Client: I have an antibody Fv, a heavy and a light chain, designed against a bacterial coiled coil domain-containing protein. What sort of target is it, and where does the binder sit?
The target sequence is: MSVKEAFVRQTEEQIEEWQAQLDEFNRKLEEAEAQSKAEIENSIAQMEKTLEQALAMQEQVQKASENAWNDMSSATEKAYEQLKKGWEKALSRYE
The starting Fv, heavy and light chains, is: VH: QVQLQESGPGLVKPSETLSLTCTVSGGRILSHILSWIRQPPGKGLEWIGYIRLREYTKYNPSLKSRVTISVDTSKKQFSLKLSSVTAADTAVYYCARLRISSGHLAADIWGQGTMVTVSS VL: QSALTQPASVSGSPGQSITISCTGTSSDFGDDVYVSWYQQHPGKAPKFMIYDDSKRASGVSNRFSGSKSGNTASLTISGLQAEDEADYYCSSSEGLREVAFGGGTKLTVL

The two are predicted to dock like this:
Amino acid sequence: MSVKEAFVRQTEEQIEEWQAQLDEFNRKLEEAEAQSKAEIENSIAQMEKTLEQALAMQEQVQKASENAWNDMSSATEKAYEQLKKGWEKALSRYE
Amino acid sequence: QVQLQESGPGLVKPSETLSLTCTVSGGRILSHILSWIRQPPGKGLEWIGYIRLREYTKYNPSLKSRVTISVDTSKKQFSLKLSSVTAADTAVYYCARLRISSGHLAADIWGQGTMVTVSS
Amino acid sequence: QSALTQPASVSGSPGQSITISCTGTSSDFGDDVYVSWYQQHPGKAPKFMIYDDSKRASGVSNRFSGSKSGNTASLTISGLQAEDEADYYCSSSEGLREVAFGGGTKLTVL
């Protein structure tokens, strides 16, 4: 398995976990009191944005040749770490 | 709470495109996994596909070449287009929300369904 | 892995318990697949009853219980009532990729 393929698999696992957490937040919103809904909605909106960005990044990496990956990998890994930080911020905003 | 309602024409001519819309009320639309499921008269349920996050779709492989599912966030709607229909596409069409539990999908909210007949 | 087999019909008398089976055909069915169950009365949309093999959906009577052993998931209805007469579908998915339904079982209450 190439370094590119390993990165794609690792990030795919994280994205699936994020999707499951977003689904849990939808249920929290459905059960929430009126004054709590705004914070949960803000977290969901950030989660939606982060997931869309992560999936778009994965698609771009999947399409790249191995040579292109060698050139883009450092920037791509940095972008992914920013997505993880955004996700963690969305989680902590509720808490 | 989240509610789903199908709408669209009940009669479609063979070879044309079946087009249905599902209105989502009581919540956000992009964060949900939203699905179309159909049931021919007297037969079982068949999953057509789902959409999430504006444009991320999965389709039943047997229908994939003819199916498009899309979302319109401003109208809180998602849609089904099924091209090149035949009598075999006559069915009740349901929209549904899929929830994730233990890494698997289940349809926890259903619309009432709308009958589509493919006939001349 | 996407095929789920159910008996075409089952029957029981009021007050009895009945069981509806759902058998997977893939090698992975037993340990890595979770099953949900739906009830459908004639002319109505399916109703979400059981998920994660055995968890009841909100508002579902405890007369309905689910289990899974080996390649077979089971829906058990105890204290059978006339209103339980309906079609019952099992369903599973392959991760978040594909969803499959069983062929359905018609329950008749005699």

Consultant: It is a helical protein, and the binder sits against the sides of its helices. That surface is rich in glutamate, with glutamines, an asparagine and a few leucines, isoleucines and alanines among them. So it offers negative charge, polar partners and small greasy patches. Residues are numbered sequentially along each chain. The structures are computed, not measured, and the effects on binding, however reasonable they sound, are likewise only predictions.

Client: Let me begin in heavy CDR-H3. After the swap Arg97 to Leu, is the binder predicted to bind the target more or less avidly?

Consultant: Less avidly, the prediction says, so the starting design remains the incumbent. Heavy Arg97 forms a salt bridge with target Glu30. Leu97 has no steady contact with the target, and nearby heavy His32 also loses its hydrogen bond to target Asn26. The likely reason is charge: leucine cannot pair with a glutamate.

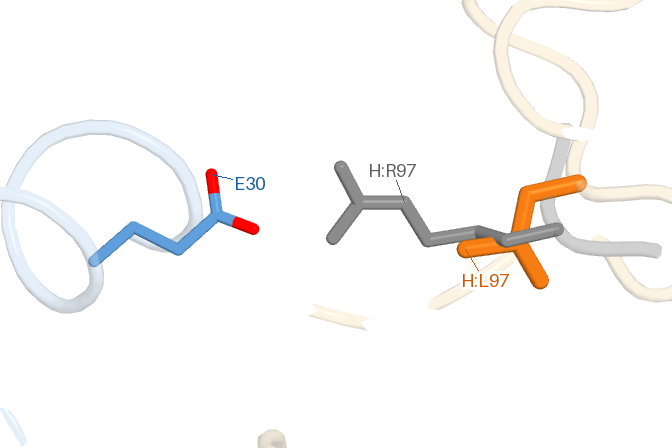
Heavy Arg97 to Leu, with the old side chain in gray, the new one in orange and target Glu30 in blue. These views use one predicted model apiece and draw its polar contacts as dashes; the text goes by what most predictions agree on, which may be fewer bonds.

Client: Next is CDR-H1. Is it true, as my colleague thinks, that the heavy Ser31 to Gln variant is predicted to bind more poorly than the incumbent?

Consultant: No, binding is predicted to be comparable, and the incumbent stays. Heavy Ser31 touches target Leu22 and Glu48 and hydrogen-bonds to Asn26, while its backbone bonds to Asn26 and Glu48. Gln31 keeps only packing against Asn26, and the whole binder shifts its pose. Those losses would suggest a penalty, so the contacts do not explain the even result.

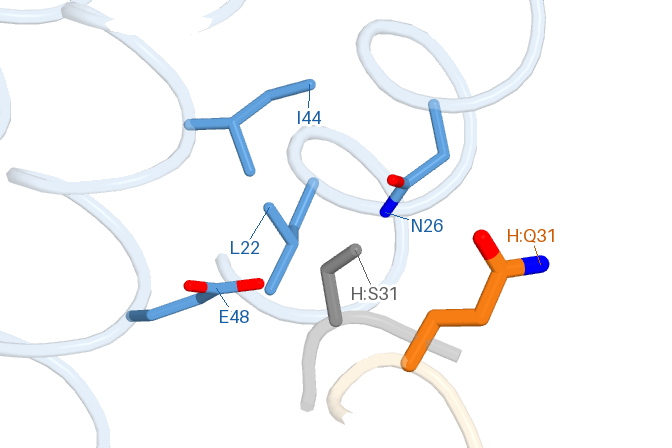
Heavy Ser31 to Gln, with target Leu22, Asn26, Ile44 and Glu48.

Client: Please comment on whether heavy Arg28 to Tyr, also in CDR-H1, favours or disfavours predicted binding.

Consultant: It is expected to disfavour binding, and the incumbent is unchanged. Heavy Arg28 lies against target Ile44 and Ala45 and makes a salt bridge with Glu48. Tyr28 keeps the Ile44 contact but loses the other two. Tyrosine is aromatic but uncharged, so the missing charge pair probably matters here.

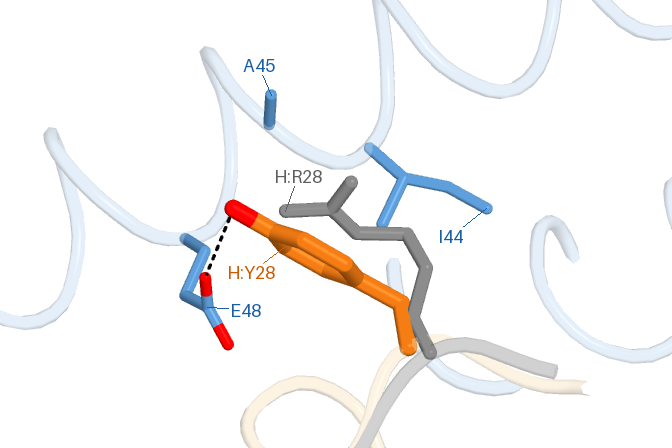
Heavy Arg28 to Tyr, with target Ile44, Ala45 and Glu48.

Client: Back to heavy position 31. After Ser31 to Thr, is the binder predicted to bind more or less avidly?

Consultant: Far less avidly, by the prediction, and the incumbent holds. The serine has the contacts with Leu22, Asn26 and Glu48 described above. For Thr31 the modelling settles on no trustworthy placement, so there are no new contacts to read. Threonine keeps the hydroxyl and adds only a methyl group. Size alone is a poor explanation, since the larger glutamine is tolerated in the same design.

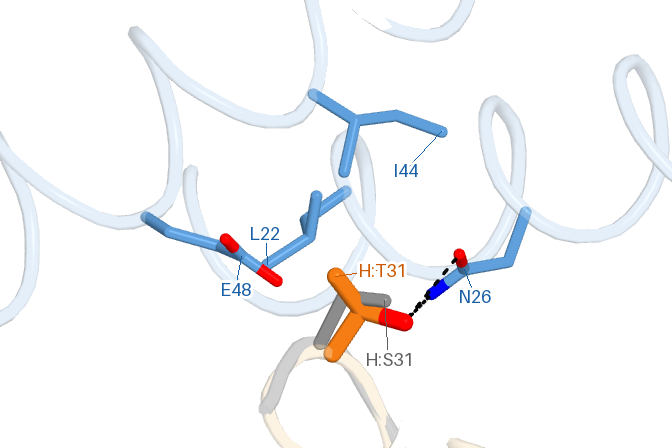
Heavy Ser31 to Thr, with target Leu22, Asn26, Ile44 and Glu48.

Client: In CDR-H2, my colleague expects the heavy Leu53 to Pro variant to bind more poorly than the incumbent. Do the predictions agree?

Consultant: No, it is predicted to bind more strongly, and Pro53 is carried forward in a new incumbent. Heavy Leu53 packs against target Glu48, Leu51 and Glu52, whereas Pro53 only grazes Glu52. The pose shifts, though, and the backbones of heavy Gly27 and Arg28 gain hydrogen bonds to Glu30 and Asn26. The gain may come from this resettling, since it does not come from proline's own contacts.

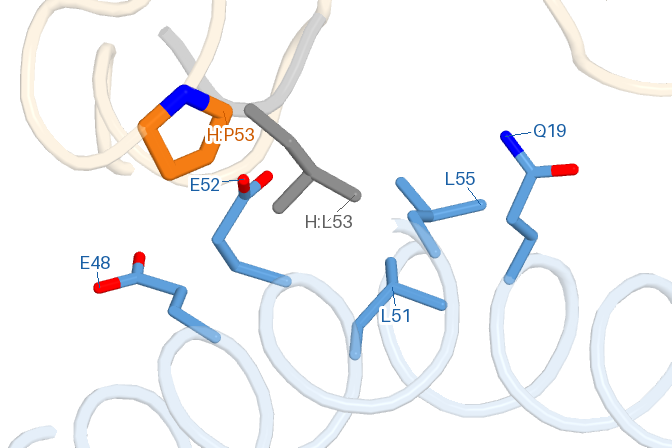
Heavy Leu53 to Pro, with target Gln19, Glu48, Leu51, Glu52 and Leu55.

Client: With Pro53 in place, does heavy Arg28 to Asn favour or disfavour predicted binding?

Consultant: It disfavours it strongly, according to the prediction, so the incumbent stays. Heavy Arg28 now packs on target Leu29 and Ile44, keeps its salt bridge with Glu48, and bonds to Asn26 through its backbone. With Asn28 no dependable pose emerges. Asparagine is short and neutral, so it cannot replace the charge pair, which fits the weaker result for tyrosine too.

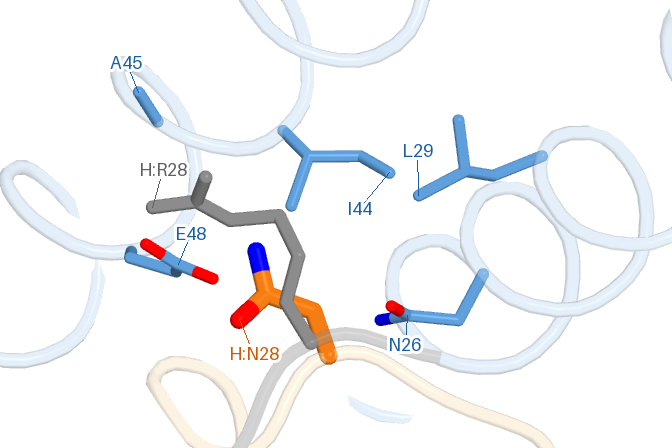
Heavy Arg28 to Asn, laid onto the earlier design's pose, with target Asn26, Leu29, Ile44, Ala45 and Glu48.

Client: Now heavy position 52 in CDR-H2. After Arg52 to Thr, is binding predicted to be more or less avid?

Consultant: Much less avid, it is predicted, and the incumbent is kept. In the shifted pose, heavy Arg52 packs on target Glu52 and Leu55 and makes salt bridges with Glu52 and Glu59. Thr52 gives no pose worth trusting. Threonine is probably too short to reach what arginine reaches, and it carries no charge.

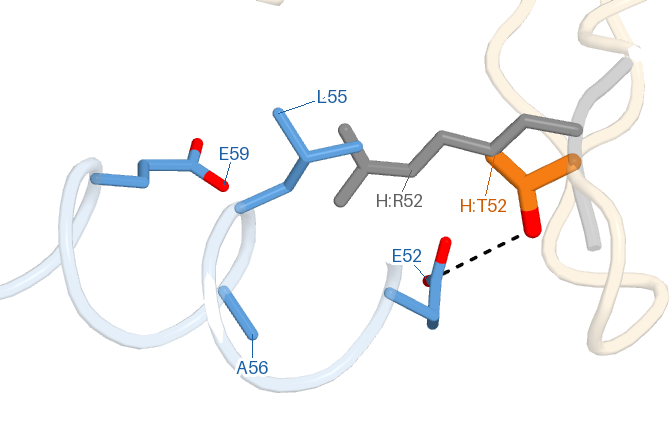
Heavy Arg52 to Thr, with target Glu52, Leu55, Ala56 and Glu59.

Client: Nearby, is the heavy Tyr56 to Ser variant predicted to bind more poorly than the incumbent, as my colleague believes?

Consultant: No, the two are predicted to bind about equally, and the incumbent stays. In this pose heavy Tyr56 makes only a marginal contact with target Glu59, and Ser56 makes an equally marginal one with Glu52. With so little contact at stake, losing the aromatic ring probably costs little.

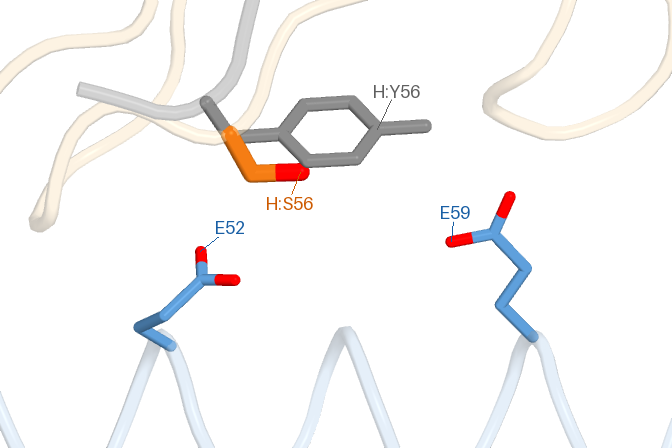
Heavy Tyr56 to Ser, with target Glu52 and Glu59.

Client: Heavy position 31 once more: does Ser31 to Asn favour or disfavour predicted binding?

Consultant: It disfavours it, by a large predicted margin, so the incumbent remains. Heavy Ser31 packs on target Leu22 and Glu48, and its side chain hydrogen-bonds to Asn26 and Glu48. For Asn31 the modelling finds no reliable pose. Asparagine is polar as well, so polarity alone does not secure this position, and the contacts cannot say more.

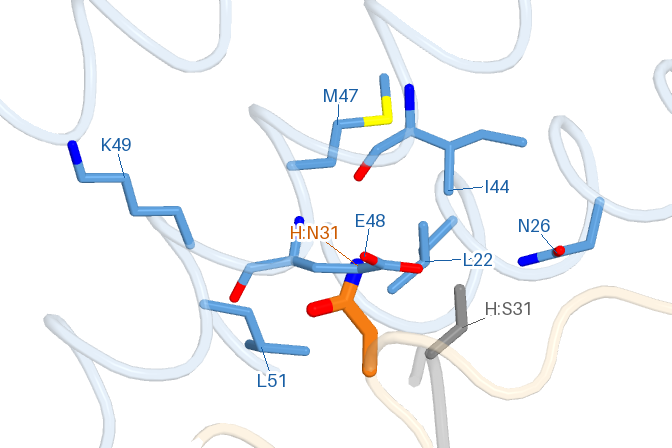
Heavy Ser31 to Asn, laid onto the earlier design's pose, with target Leu22, Asn26, Ile44, Met47, Glu48, Lys49 and Leu51.

Client: Returning to heavy position 52, is the binder predicted to bind more or less avidly after Arg52 to Tyr?

Consultant: More avidly, by the prediction, and Tyr52 joins Pro53 in the new incumbent. Arginine's salt bridges with target Glu52 and Glu59 go. In their place, Tyr52 hydrogen-bonds to Gln19 and packs on Leu51 and Leu55, while heavy Pro53 now packs on Glu48 and Glu52. A large aromatic side chain that can also hydrogen-bond seems to suit this mix of leucines and glutamine.

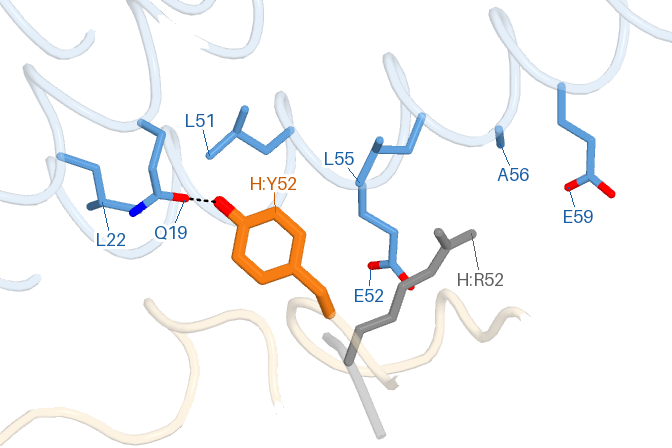
Heavy Arg52 to Tyr, with target Gln19, Leu22, Leu51, Glu52, Leu55, Ala56 and Glu59.

Client: Turning to the light chain, my colleague thinks Gly95 to Asn in CDR-L3 is predicted to weaken binding relative to the incumbent. Is that so?

Consultant: Yes, your colleague's view matches the prediction, and the incumbent is retained. Light Gly95 hardly meets target Glu12, while Asn95 packs on it. However, neighbouring light Arg97 loses its salt bridge with that same glutamate. Swapping a charge pair for neutral packing is probably a poor trade.

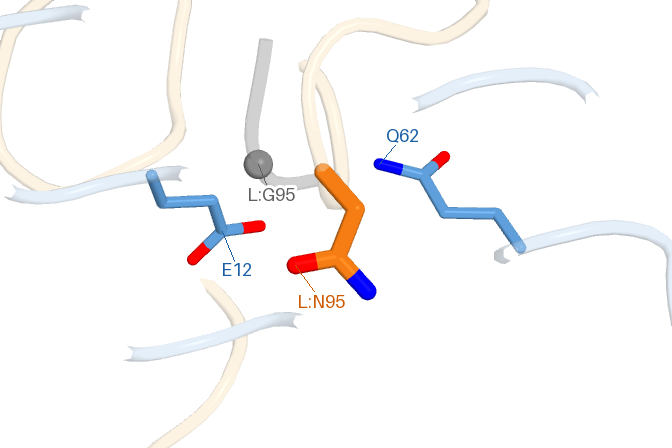
Light Gly95 to Asn, with target Glu12 and Gln62.

Client: Does heavy Tyr52 to Glu favour or disfavour predicted binding?

Consultant: It disfavours it heavily, on the prediction, and Tyr52 stays in the incumbent. Glu52 still packs on target Leu55 but loses the hydrogen bond to Gln19 and the contact with Leu51. The pose shifts, and a new salt bridge between heavy Arg97 and target Asp23 does not rescue it. A negative side chain near target Glu52 and Glu59 is probably repelled.

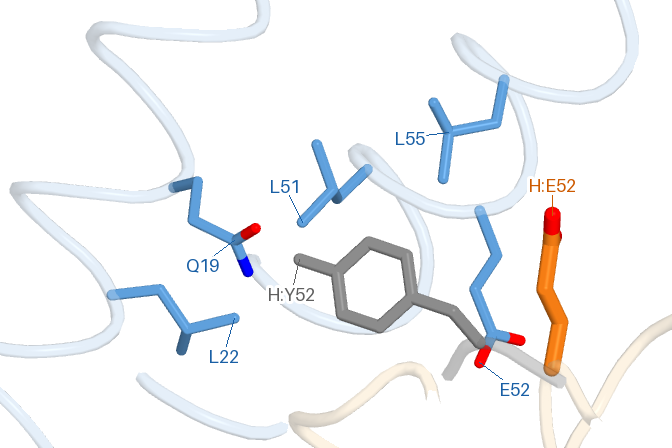
Heavy Tyr52 to Glu, with target Gln19, Leu22, Leu51, Glu52 and Leu55.

Client: In CDR-H3, is the binder predicted to bind more or less avidly after heavy Gly103 to Arg?

Consultant: More avidly, it is predicted, so Arg103 is carried forward with Tyr52 and Pro53. Heavy Gly103 offers only a backbone hydrogen bond to target Glu16. Arg103 keeps that bond, packs on Arg9, Glu12 and Glu13, and makes a salt bridge with Glu12. Light Arg97 gives up its own bridge to Glu12, and target Arg9 is an unhelpful like charge nearby. Added positive charge among glutamates is the likely benefit.

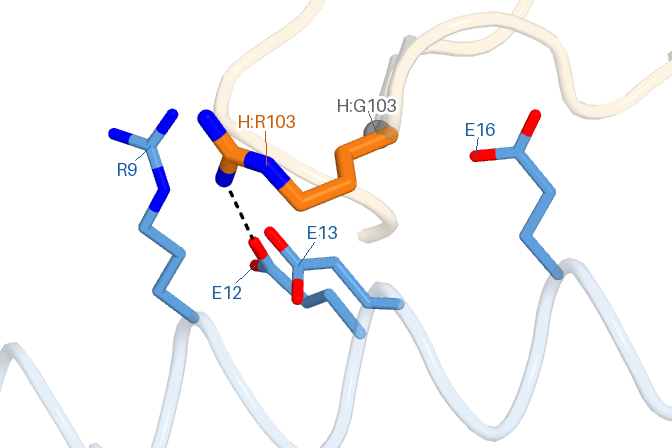
Heavy Gly103 to Arg, with target Arg9, Glu12, Glu13 and Glu16.

Client: Is the light Leu96 to Trp variant, in CDR-L3, predicted to bind more poorly than the incumbent, as my colleague thinks?

Consultant: Yes, and by a wide predicted margin, so the incumbent stands. Light Leu96 packs on target Glu12 and Ile15. Trp96 keeps both and adds Leu55, yet heavy Arg28 and Pro53 lose their packing on Glu48, and heavy Arg103 loses Glu13. Tryptophan's bulk may disturb the fit elsewhere, though the contacts do not fully account for so large a drop.

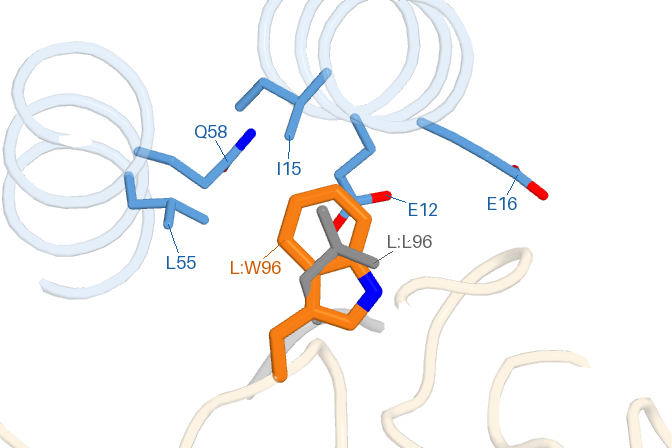
Light Leu96 to Trp, with target Glu12, Ile15, Glu16, Leu55 and Gln58.

Client: Next door, does light Arg97 to Pro favour or disfavour predicted binding?

Consultant: It is predicted to disfavour binding severely, and the incumbent is unchanged. Light Arg97 packs on target Gln62, which Pro97 scarcely reaches. Farther away, the heavy Ser31 backbone and heavy Tyr52 both lose their hydrogen bonds to Gln19. Proline is shorter and uncharged, which may explain the local loss but not clearly the distant ones.

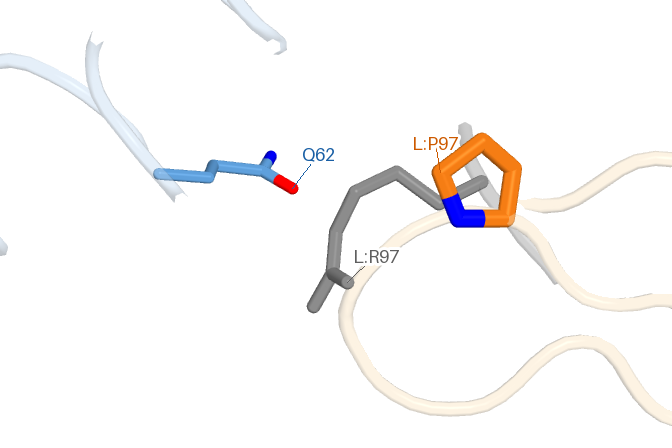
Light Arg97 to Pro, with target Gln62.

Client: And in CDR-H3, is binding predicted to be more or less avid after heavy Ser102 to Ile?

Consultant: Far less avid, on the prediction, so the incumbent keeps its serine. The backbone of residue 102 hydrogen-bonds to target Glu16 with either side chain, but the neighbouring Arg103 backbone loses its bond to that glutamate. A bulky, greasy side chain may sit badly beside a charged residue, though one lost bond hardly explains the size of the fall.

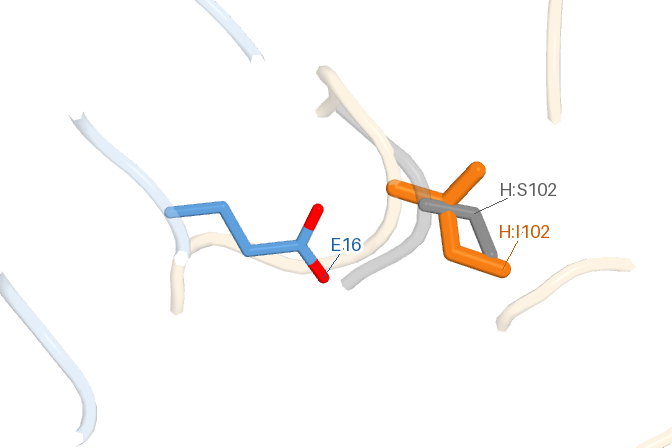
Heavy Ser102 to Ile, with target Glu16.

Client: Which design comes out best overall, then?

Consultant: The incumbent with heavy Arg52 to Tyr, Leu53 to Pro and Gly103 to Arg. It is predicted to bind far better than the starting design, although whether it truly binds is unknown.
The best design, heavy and light chains, is: VH: QVQLQESGPGLVKPSETLSLTCTVSGGRILSHILSWIRQPPGKGLEWIGYIYPREYTKYNPSLKSRVTISVDTSKKQFSLKLSSVTAADTAVYYCARLRISSRHLAADIWGQGTMVTVSS VL: QSALTQPASVSGSPGQSITISCTGTSSDFGDDVYVSWYQQHPGKAPKFMIYDDSKRASGVSNRFSGSKSGNTASLTISGLQAEDEADYYCSSSEGLREVAFGGGTKLTVL

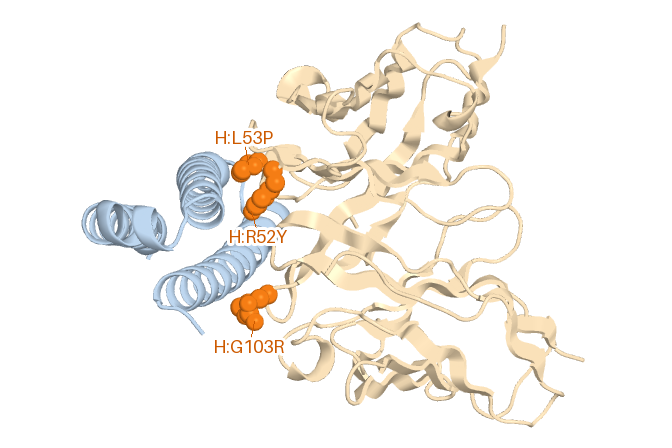
The whole complex, target pale blue and binder pale orange, with the side chains that differ from the start as orange spheres.

Client: What, in the end, does this target want from a binder?

Consultant: The predictions favour positive charge placed against its glutamates. Heavy Arg28 pairs with target Glu48, and both tyrosine and asparagine do worse there. Heavy Arg103 pairs with Glu12, and light Arg97 is worth keeping beside Gln62. Heavy Arg97 helps in the starting pose, but has no listed contact in the best design, so its value there is uncertain.

Heavy position 52 wants a large aromatic that can hydrogen-bond, to meet Gln19, Leu51 and Leu55. Arginine is workable, while threonine and glutamate are poor. Proline suits heavy 53, apparently through the pose more than its own contacts. Serine is the safe choice at heavy 31: glutamine matches it in the starting design, but threonine and asparagine fare far worse, for reasons that remain unclear.

Keep leucine at light 96, against Glu12 and Ile15, and serine at heavy 102, since the bulkier side chains tried there are predicted to be costly. Heavy Tyr56 looks replaceable in an earlier pose, but it makes more contacts in the best design, where it is untested. Above all, avoid adding negative charge near the glutamates, or giving up a charge pair without a good replacement.